# Fitting a minibinder to the edge of a sheet

How do you grip an exposed strand edge? Its backbone needs hydrogen-bond partners in the proper geometry, while the neighbouring side chains mix charged lysines with oily leucines and isoleucines. This is the problem posed by our target, a DUF2190 family protein from Desulfovibrio.

The target sequence, possibly a single domain: MLNHVCEGKVLKYENATGKAIPSGEPVVIGALFGLAVREIPDGGSGSVAISEVFEVRKAAGAVPQGAKLYWDADGSPVSGAAGSGALTTTATDNLAAGAAFAGAADNAPTVQIKLNV

The starting minibinder, 81 residues long: SSHSSPAEIAALIAELDRILRELIRQGKITPEEAREIREFLADIIYKNEVTVLEFVSVDEYEVTFKMRIDGHNVEAIIPLH

Structure prediction before any mutation:
């Protein structure tokens, strides 16, 4: 386990969803888009990162640096299960998740997102 | 997403300000750290229905608040410089 060297804001979240939340999996808390720092067992608590820059799976489509990104909970990522959720530049019916820290090509499997900006 | 009423938001911000002023008075955080904490927590308060805001702890590494955000119980953990 690394020391507390990554200076990010986190929410310690109680998982009552009925299933474990994998490490790195998006977790929506109200209007906030977060990522599970480690696996959170069902009925357990764990840290959800809500700030700083992370790589998150994206839908197809080029993403310019600085573009607004939205979490489509039913989206299909370039790499991953169809309908498992993906970041997209499409705002309609999707949760504002942050902004692209760097650009990503059309077929890139992930994009670097600065959370909740 | 739900939002708190203007009166509820004002009460939460007033409580947050009271807590931060006391932490500054005690020398636990600097005014710059208080501004950063306030900006972060106020943004959550404005964007969500927040029904609990309580100070938990502070040490040389971080400050912790207990919050209830849109029905979710969380601890907000904010690193210090």
């Amino acid at each position: 386990m690394l020391n507390h060297v990554c200076e990010g804001k986190v929410l310690k979240y109680e998982n009552a969803t009925g299933k474990a939340i994998p490490s790195g999996e998006p977790v929506v808390i109200g209007a906030l888009f977060g990522l599970a720092v480690r696996e959170i067992p069902d009925g357990g608590s764990g840290s959800v990162a809500i700030s700083e820059v992370f790589e998150v799976r994206k839908a197809a489509g080029a993403v310019p640096q600085g573009a607004k990104l939205y979490w489509d909970a039913d989206g299909s990522p370039v790499s991953g299960a169809a309908g498992s959720g993906a970041l997209t530049t499409t705002a309609t019916d999707n949760l504002a998740a942050g902004a692209a820290f760097a650009g990503a090509a059309d077929n890139a499997p992930t994009v670097q997102i600065k959370l909740n900006v | 997403s739900s939002h708190s009423s203007p009166a509820e938001i004002a009460a939460l911000i007033a409580e947050l300000d009271r807590i931060l002023r006391e932490l500054i008075r005690q020398g636990k955080i600097t005014p710059e750290e208080a501004r950063e904490i306030r900006e972060f927590l106020a943004d959550i308060i404005y964007k969500n229905e927040v029904t609990v805001l309580e100070f938990v702890s502070v040490d040389e590494y971080e400050v912790t608040f207990k919050m209830r955000i849109d029905g979710h119980n969380v601890e907000a953990i904010i690193p210090l410089h």

All structures and binding outcomes here are computed predictions, not measurements.

The binder's third strand initially pairs with target V10 and K12, and its second helix lies against target K9, L32 and I50. Each mutant is built from the running best, at first the starting design.

## 1. Positions 48 and 70

Binder loop residue N48 hydrogen-bonds to the backbone of target A31, and D70 touches target G30. Does changing N to D at position 48 and D to E at position 70 leave binding better or worse?

Worse, by prediction, so the starting design stays. No reliable binding mode emerges; the added charge may sit poorly against the target loop.

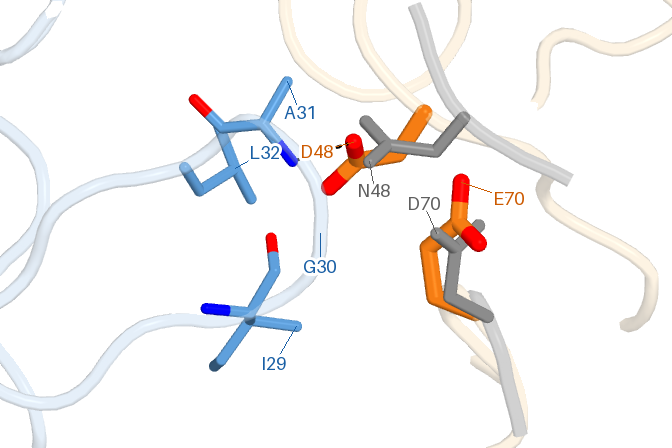
N to D at 48 and D to E at 70 near target G30 and A31, with old side chains gray, new ones orange and target residues blue. Dashes in these pictures mark polar contacts in a single prediction; the text follows the consensus of the predictions, so the two can differ.

## 2. Positions 2 and 4

Neither of these serines in the binder's opening loop steadily touches the target. How is binding affected by S to G at position 2 and S to N at position 4?

Positively, the prediction says, and this mutant becomes the running best. Neither new residue makes a lasting contact, though binder N48 now also rests against target A31. The contacts offer no clear explanation.

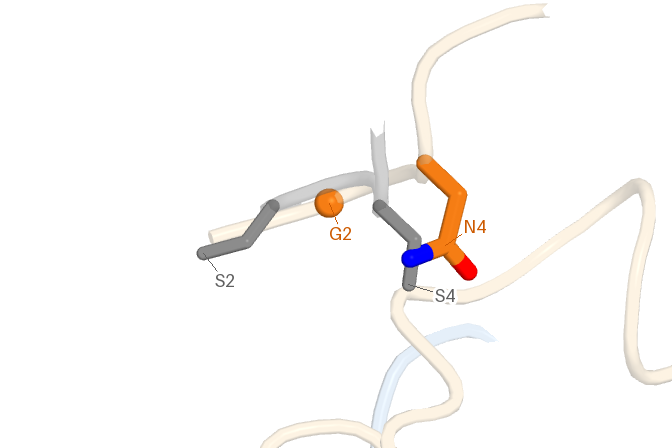
S to G at 2 and S to N at 4, with no target residue near enough to draw.

## 3. Positions 40 and 43

In the binder's second helix, F40 lies against target K9 and I50, while D43 has no steady partner. What's the verdict on F to I at position 40 and D to R at position 43?

Unfavourable, with much weaker predicted binding and no dependable placement. Isoleucine may lack the ring's fit, or arginine may repel the target's lysines.

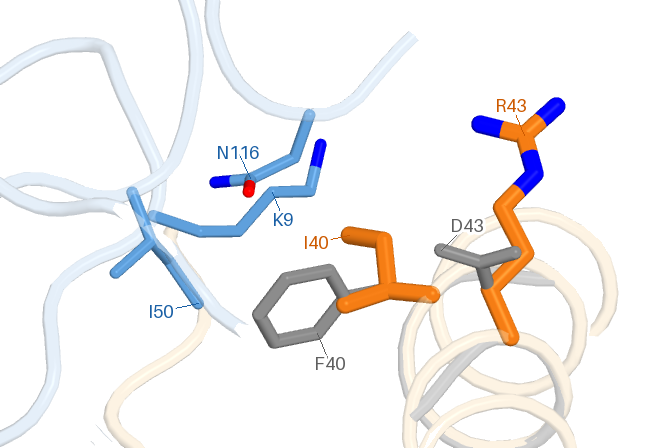
F to I at 40 and D to R at 43, overlaid on the earlier pose near target K9, I50 and N116.

## 4. Positions 47 and 74

Binder helix residue K47 hydrogen-bonds to the backbone of target N116, and strand residue V74 touches target L11. Would you keep or drop K to S at position 47 with V to D at position 74?

Drop it; predicted binding suffers badly, and the complex is uncertain. Serine may fall short of N116, and aspartate probably suits neither a strand nor a leucine neighbour.

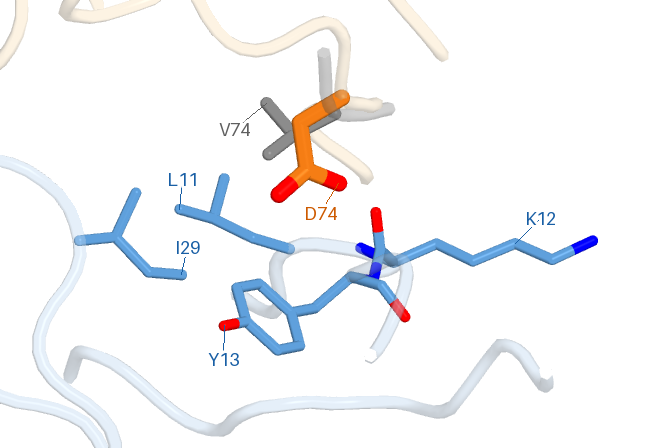
V to D at 74, overlaid on the earlier pose near target L11 and I29.

## 5. Positions 69 and 75

I69, in the binder's second strand, touches target I29; E75, in its third, pairs backbones with target K12. Might a mutant with I to M at position 69 and E to D at position 75 bind more poorly?

Yes, far poorer binding is expected, with no settled arrangement. Both substitutions tend to favour strands less, which could loosen the binder's sheet.

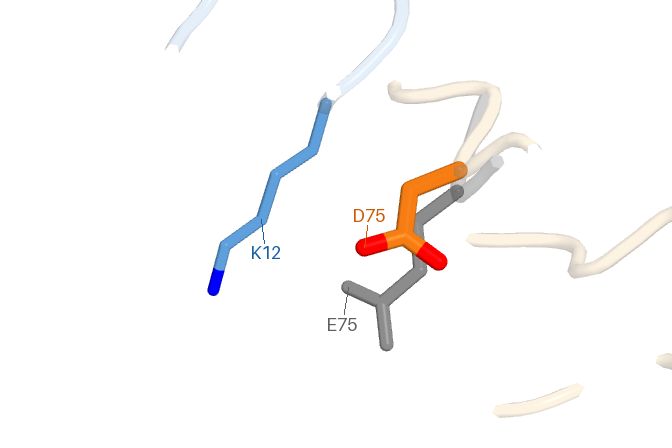
E to D at 75, overlaid on the earlier pose beside target K12.

## 6. Positions 47 and 75

Binder K47 and E75 bond to the target backbone at N116 and K12, respectively. Is binding better or worse with K to Q at position 47 and E to Y at position 75?

Much worse, as modelled, and the new contacts are uncertain. Tyrosine can still pair backbones, so the lost charges may matter, including glutamate's possible attraction to K12.

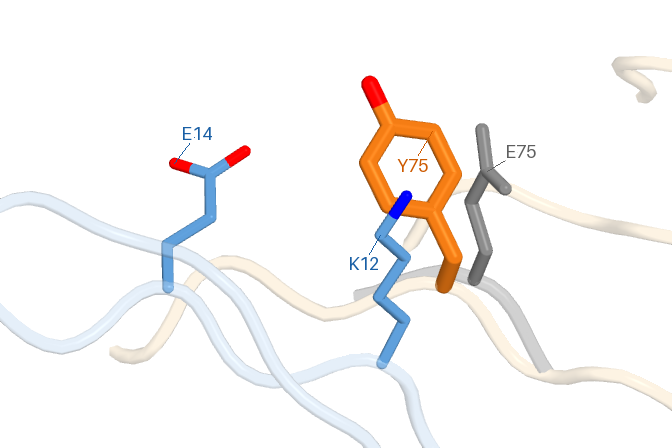
E to Y at 75 near target K12 and E14.

## 7. Positions 40 and 78

Binder F40 touches target K9 and I50, and strand residue I78 also meets K9. How is binding affected by F to Y at position 40 and I to M at position 78?

Very negatively, in a prediction that yields no trustworthy complex. The added hydroxyl may be hard to bury, or flexible methionine may support K9 less well.

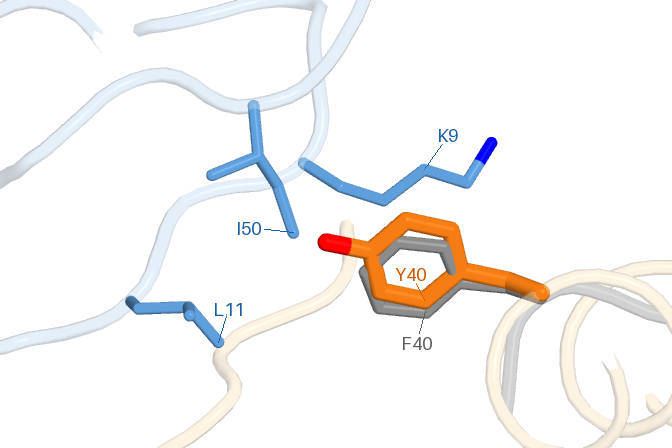
F to Y at 40, overlaid on the earlier pose near target K9, L11 and I50.

## 8. Positions 40 and 44

One helical turn beyond F40 and its target partners K9 and I50, binder I44 meets target L32. What's the verdict on F to E at position 40 and I to V at position 44?

Unfavourable: computed binding falls sharply, without a clear docking position. Glutamate could attract K9, but probably cannot compensate for the lost nonpolar surface.

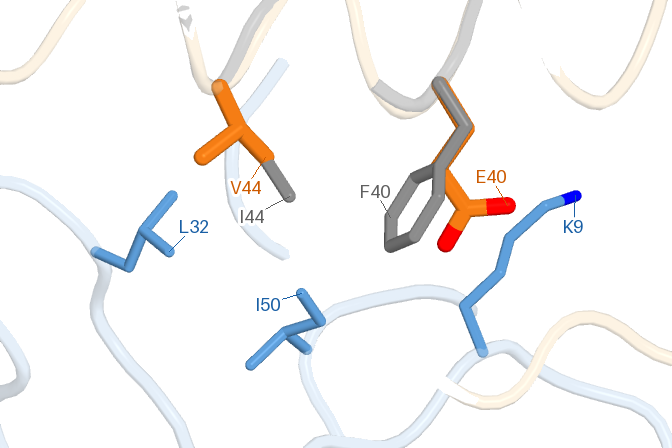
F to E at 40 and I to V at 44, overlaid on the earlier pose near target K9, L32 and I50.

## 9. Positions 40 and 44 again

Binder F40 and I44 together cover target K9, I50 and L32. Would you keep F to W at position 40 with I to A at position 44?

Drop it; modelled binding suffers greatly and placement is unreliable. Bulk may not be transferable along the helix: tryptophan could crowd one spot while alanine leaves a gap at another.

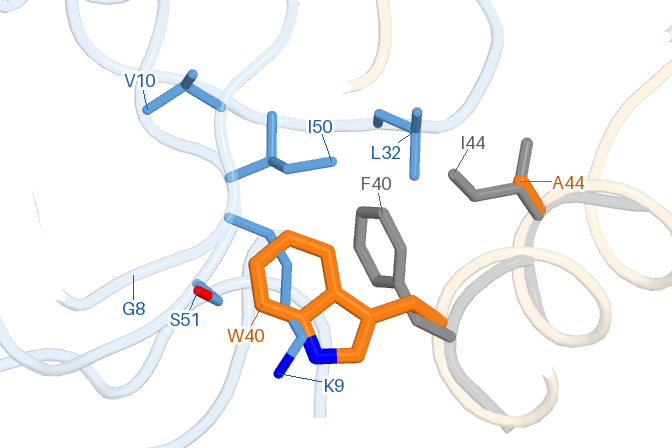
F to W at 40 and I to A at 44, overlaid on the earlier pose near target K9, L32 and I50.

## 10. Positions 44 and 77

Binder I44 touches target L32, while I77 both rests against target V10 and pairs with its backbone. Might I to D at position 44 and I to V at position 77 weaken binding?

Yes, much weaker binding is expected, with no well-defined interface. A charge against leucine is the likelier culprit, though valine's effect cannot be separated.

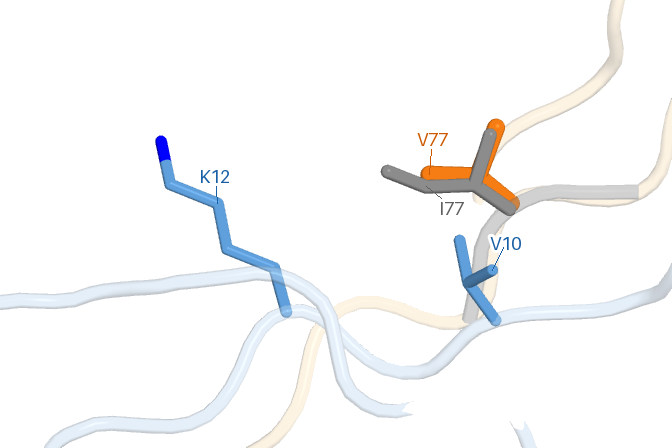
I to V at 77, overlaid on the earlier pose near target V10 and K12.

## 11. Positions 48 and 79

Binder N48 touches and hydrogen-bonds to target A31; P79, in the third strand, lies against target G8 and K9. Do N to T at position 48 and P to M at position 79 leave binding better or worse?

Far better, by prediction, making this the running best. T48 keeps the A31 contacts and adds target L32, while M79 pairs backbones with target G8. Binder I44 now reaches target I50, and binder K47 leans on target L32 and N116. Binder H72, V74 and I77 lose their packing against target I29, L11 and V10, respectively.

Unlike proline, methionine has a backbone NH to donate, which plausibly extends the strand pairing. Threonine's methyl group may suit L32. Neither substitution can take sole credit.

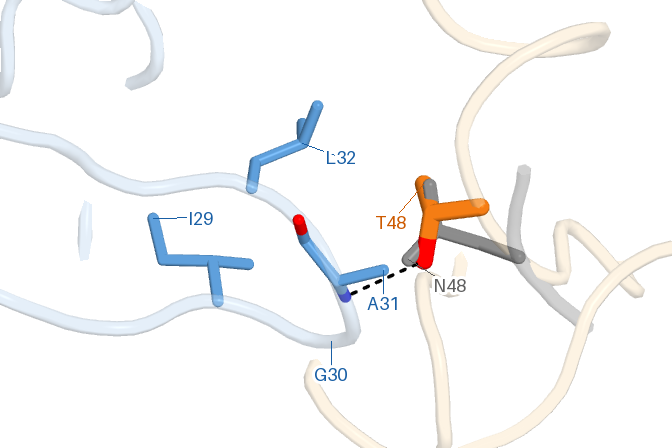
N to T at 48 near target A31 and L32.

## 12. Positions 76 and 78

In the binder's third strand, A76 only grazes target V10 and L11, and I78 contacts target K9. How is binding affected by A to D at position 76 and I to V at position 78?

Negatively, with a large predicted loss and no convincing complex. Aspartate may bury a charge beside nonpolar residues, and valine offers K9 less surface.

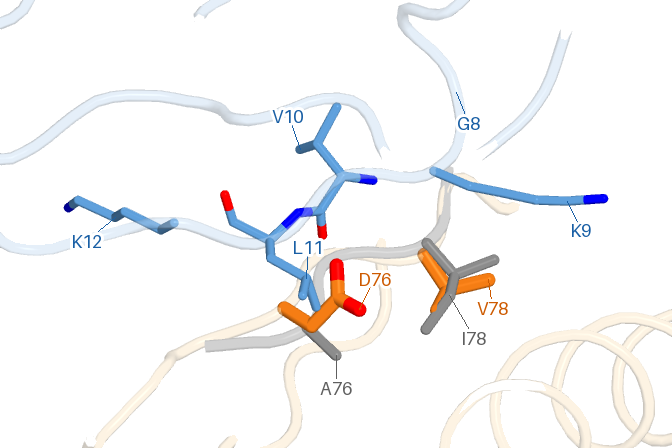
A to D at 76 and I to V at 78, overlaid on the earlier pose near target K9, V10 and L11.

## 13. Positions 1 and 76

The binder's terminal S1 now touches target G30 and hydrogen-bonds to its backbone; A76 brushes target V10 and L11. What's the verdict on S to F at position 1 and A to W at position 76?

Unfavourable, with far weaker computed binding and unresolved contacts. Phenylalanine lacks serine's hydroxyl, and tryptophan may need more room than alanine leaves.

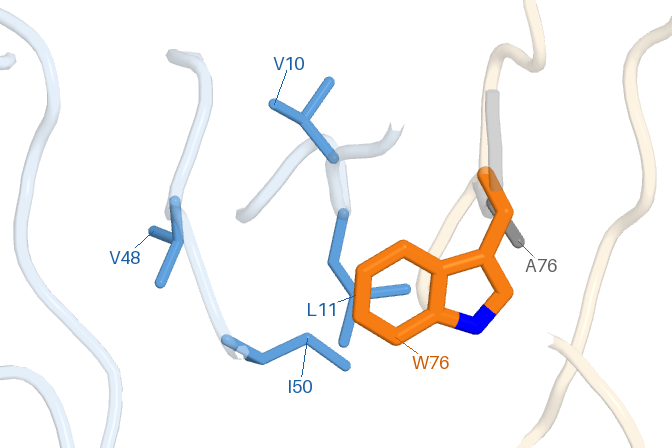
A to W at 76, overlaid on the earlier pose near target V10, L11, V48 and I50.

## 14. Positions 40 and 75

Binder F40 still meets target K9 and I50, and E75 pairs with target K12. Would you keep F to Y at position 40 with E to F at position 75?

Drop it; predicted binding falls steeply, leaving the orientation in doubt. A buried hydroxyl or the lost charge near K12 could be responsible.

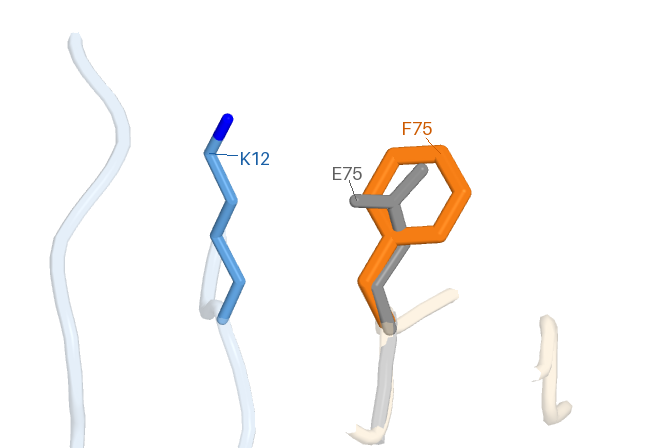
E to F at 75, overlaid on the earlier pose beside target K12.

## 15. Positions 40 and 79

Binder F40 covers target K9 and I50, while M79 touches and pairs with target G8. Might F to R at position 40 and M to N at position 79 give poorer binding?

Yes, far poorer binding is expected, without a reliable fit. Arginine may repel K9, and asparagine, although able to pair backbones, favours strands less than methionine does.

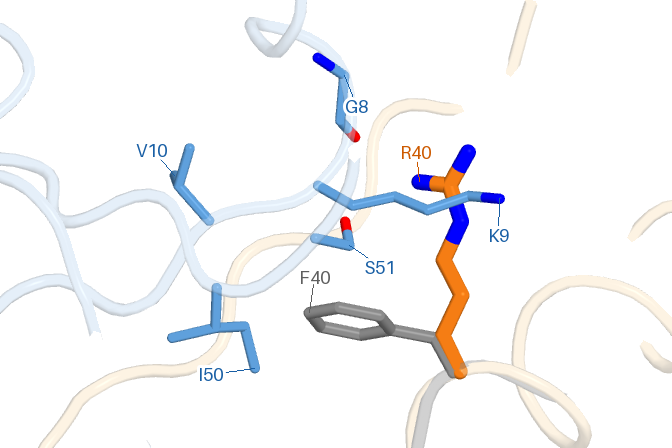
F to R at 40, overlaid on the earlier pose near target K9 and I50.

## 16. Positions 36 and 75

Binder helix residue E36, originally salt-bridged to target K9, now has no steady partner; E75 pairs with target K12. Is binding better or worse with E to Q at position 36 and E to P at position 75?

Much worse, as computed, and no firm placement emerges. Proline removes a backbone NH and probably disrupts the pairing, though the lost charges may contribute.

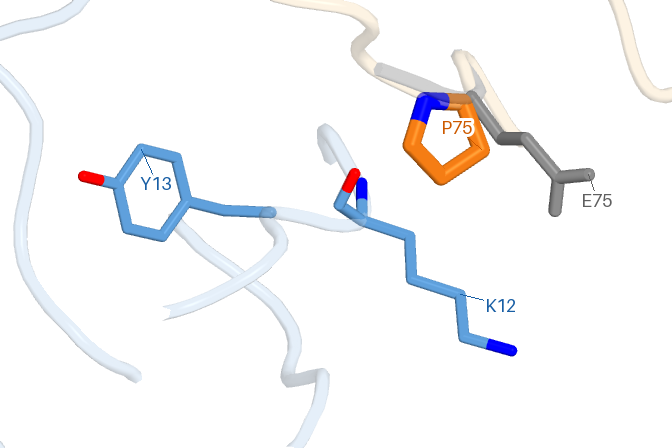
E to P at 75, overlaid on the earlier pose near target K12 and Y13.

## What the target wants

The overall best is mutant 11, predicted to bind far better than the start. It carries S to G at position 2, S to N at position 4, N to T at position 48 and P to M at position 79.

Its sequence: SGHNSPAEIAALIAELDRILRELIRQGKITPEEAREIREFLADIIYKTEVTVLEFVSVDEYEVTFKMRIDGHNVEAIIMLH

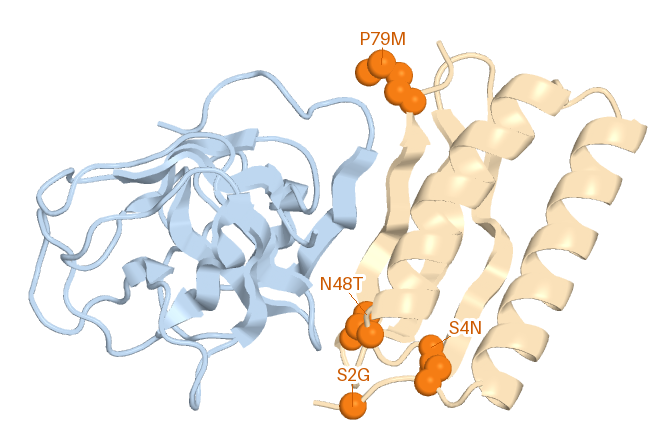
The final complex, with the target pale blue, the binder pale orange and side chains that differ from the start as orange spheres.

The predictions favour a binder strand whose positions 75, 77 and 79 pair backbones with target K12, V10 and G8. The preferred strand has glutamate at 75, a small alanine at 76, isoleucines at 77 and 78, and methionine at 79.

Beside it, they favour closely fitted nonpolar side chains: binder F40 against target K9 and I50, I44 against target L32 and I50, and I69 against target I29. Polar binder residues S1, K47 and T48 hydrogen-bond to the target's loop backbone at G30, N116 and A31, respectively, while binder D70 rests against G30.

Because substitutions come in pairs, single-position rules remain inferences. With that caution, the predictions argue against proline in the pairing strand, aspartate at 44, 74 or 76, a bulky residue at 76, and replacing F40 or E75, even with a close chemical relative.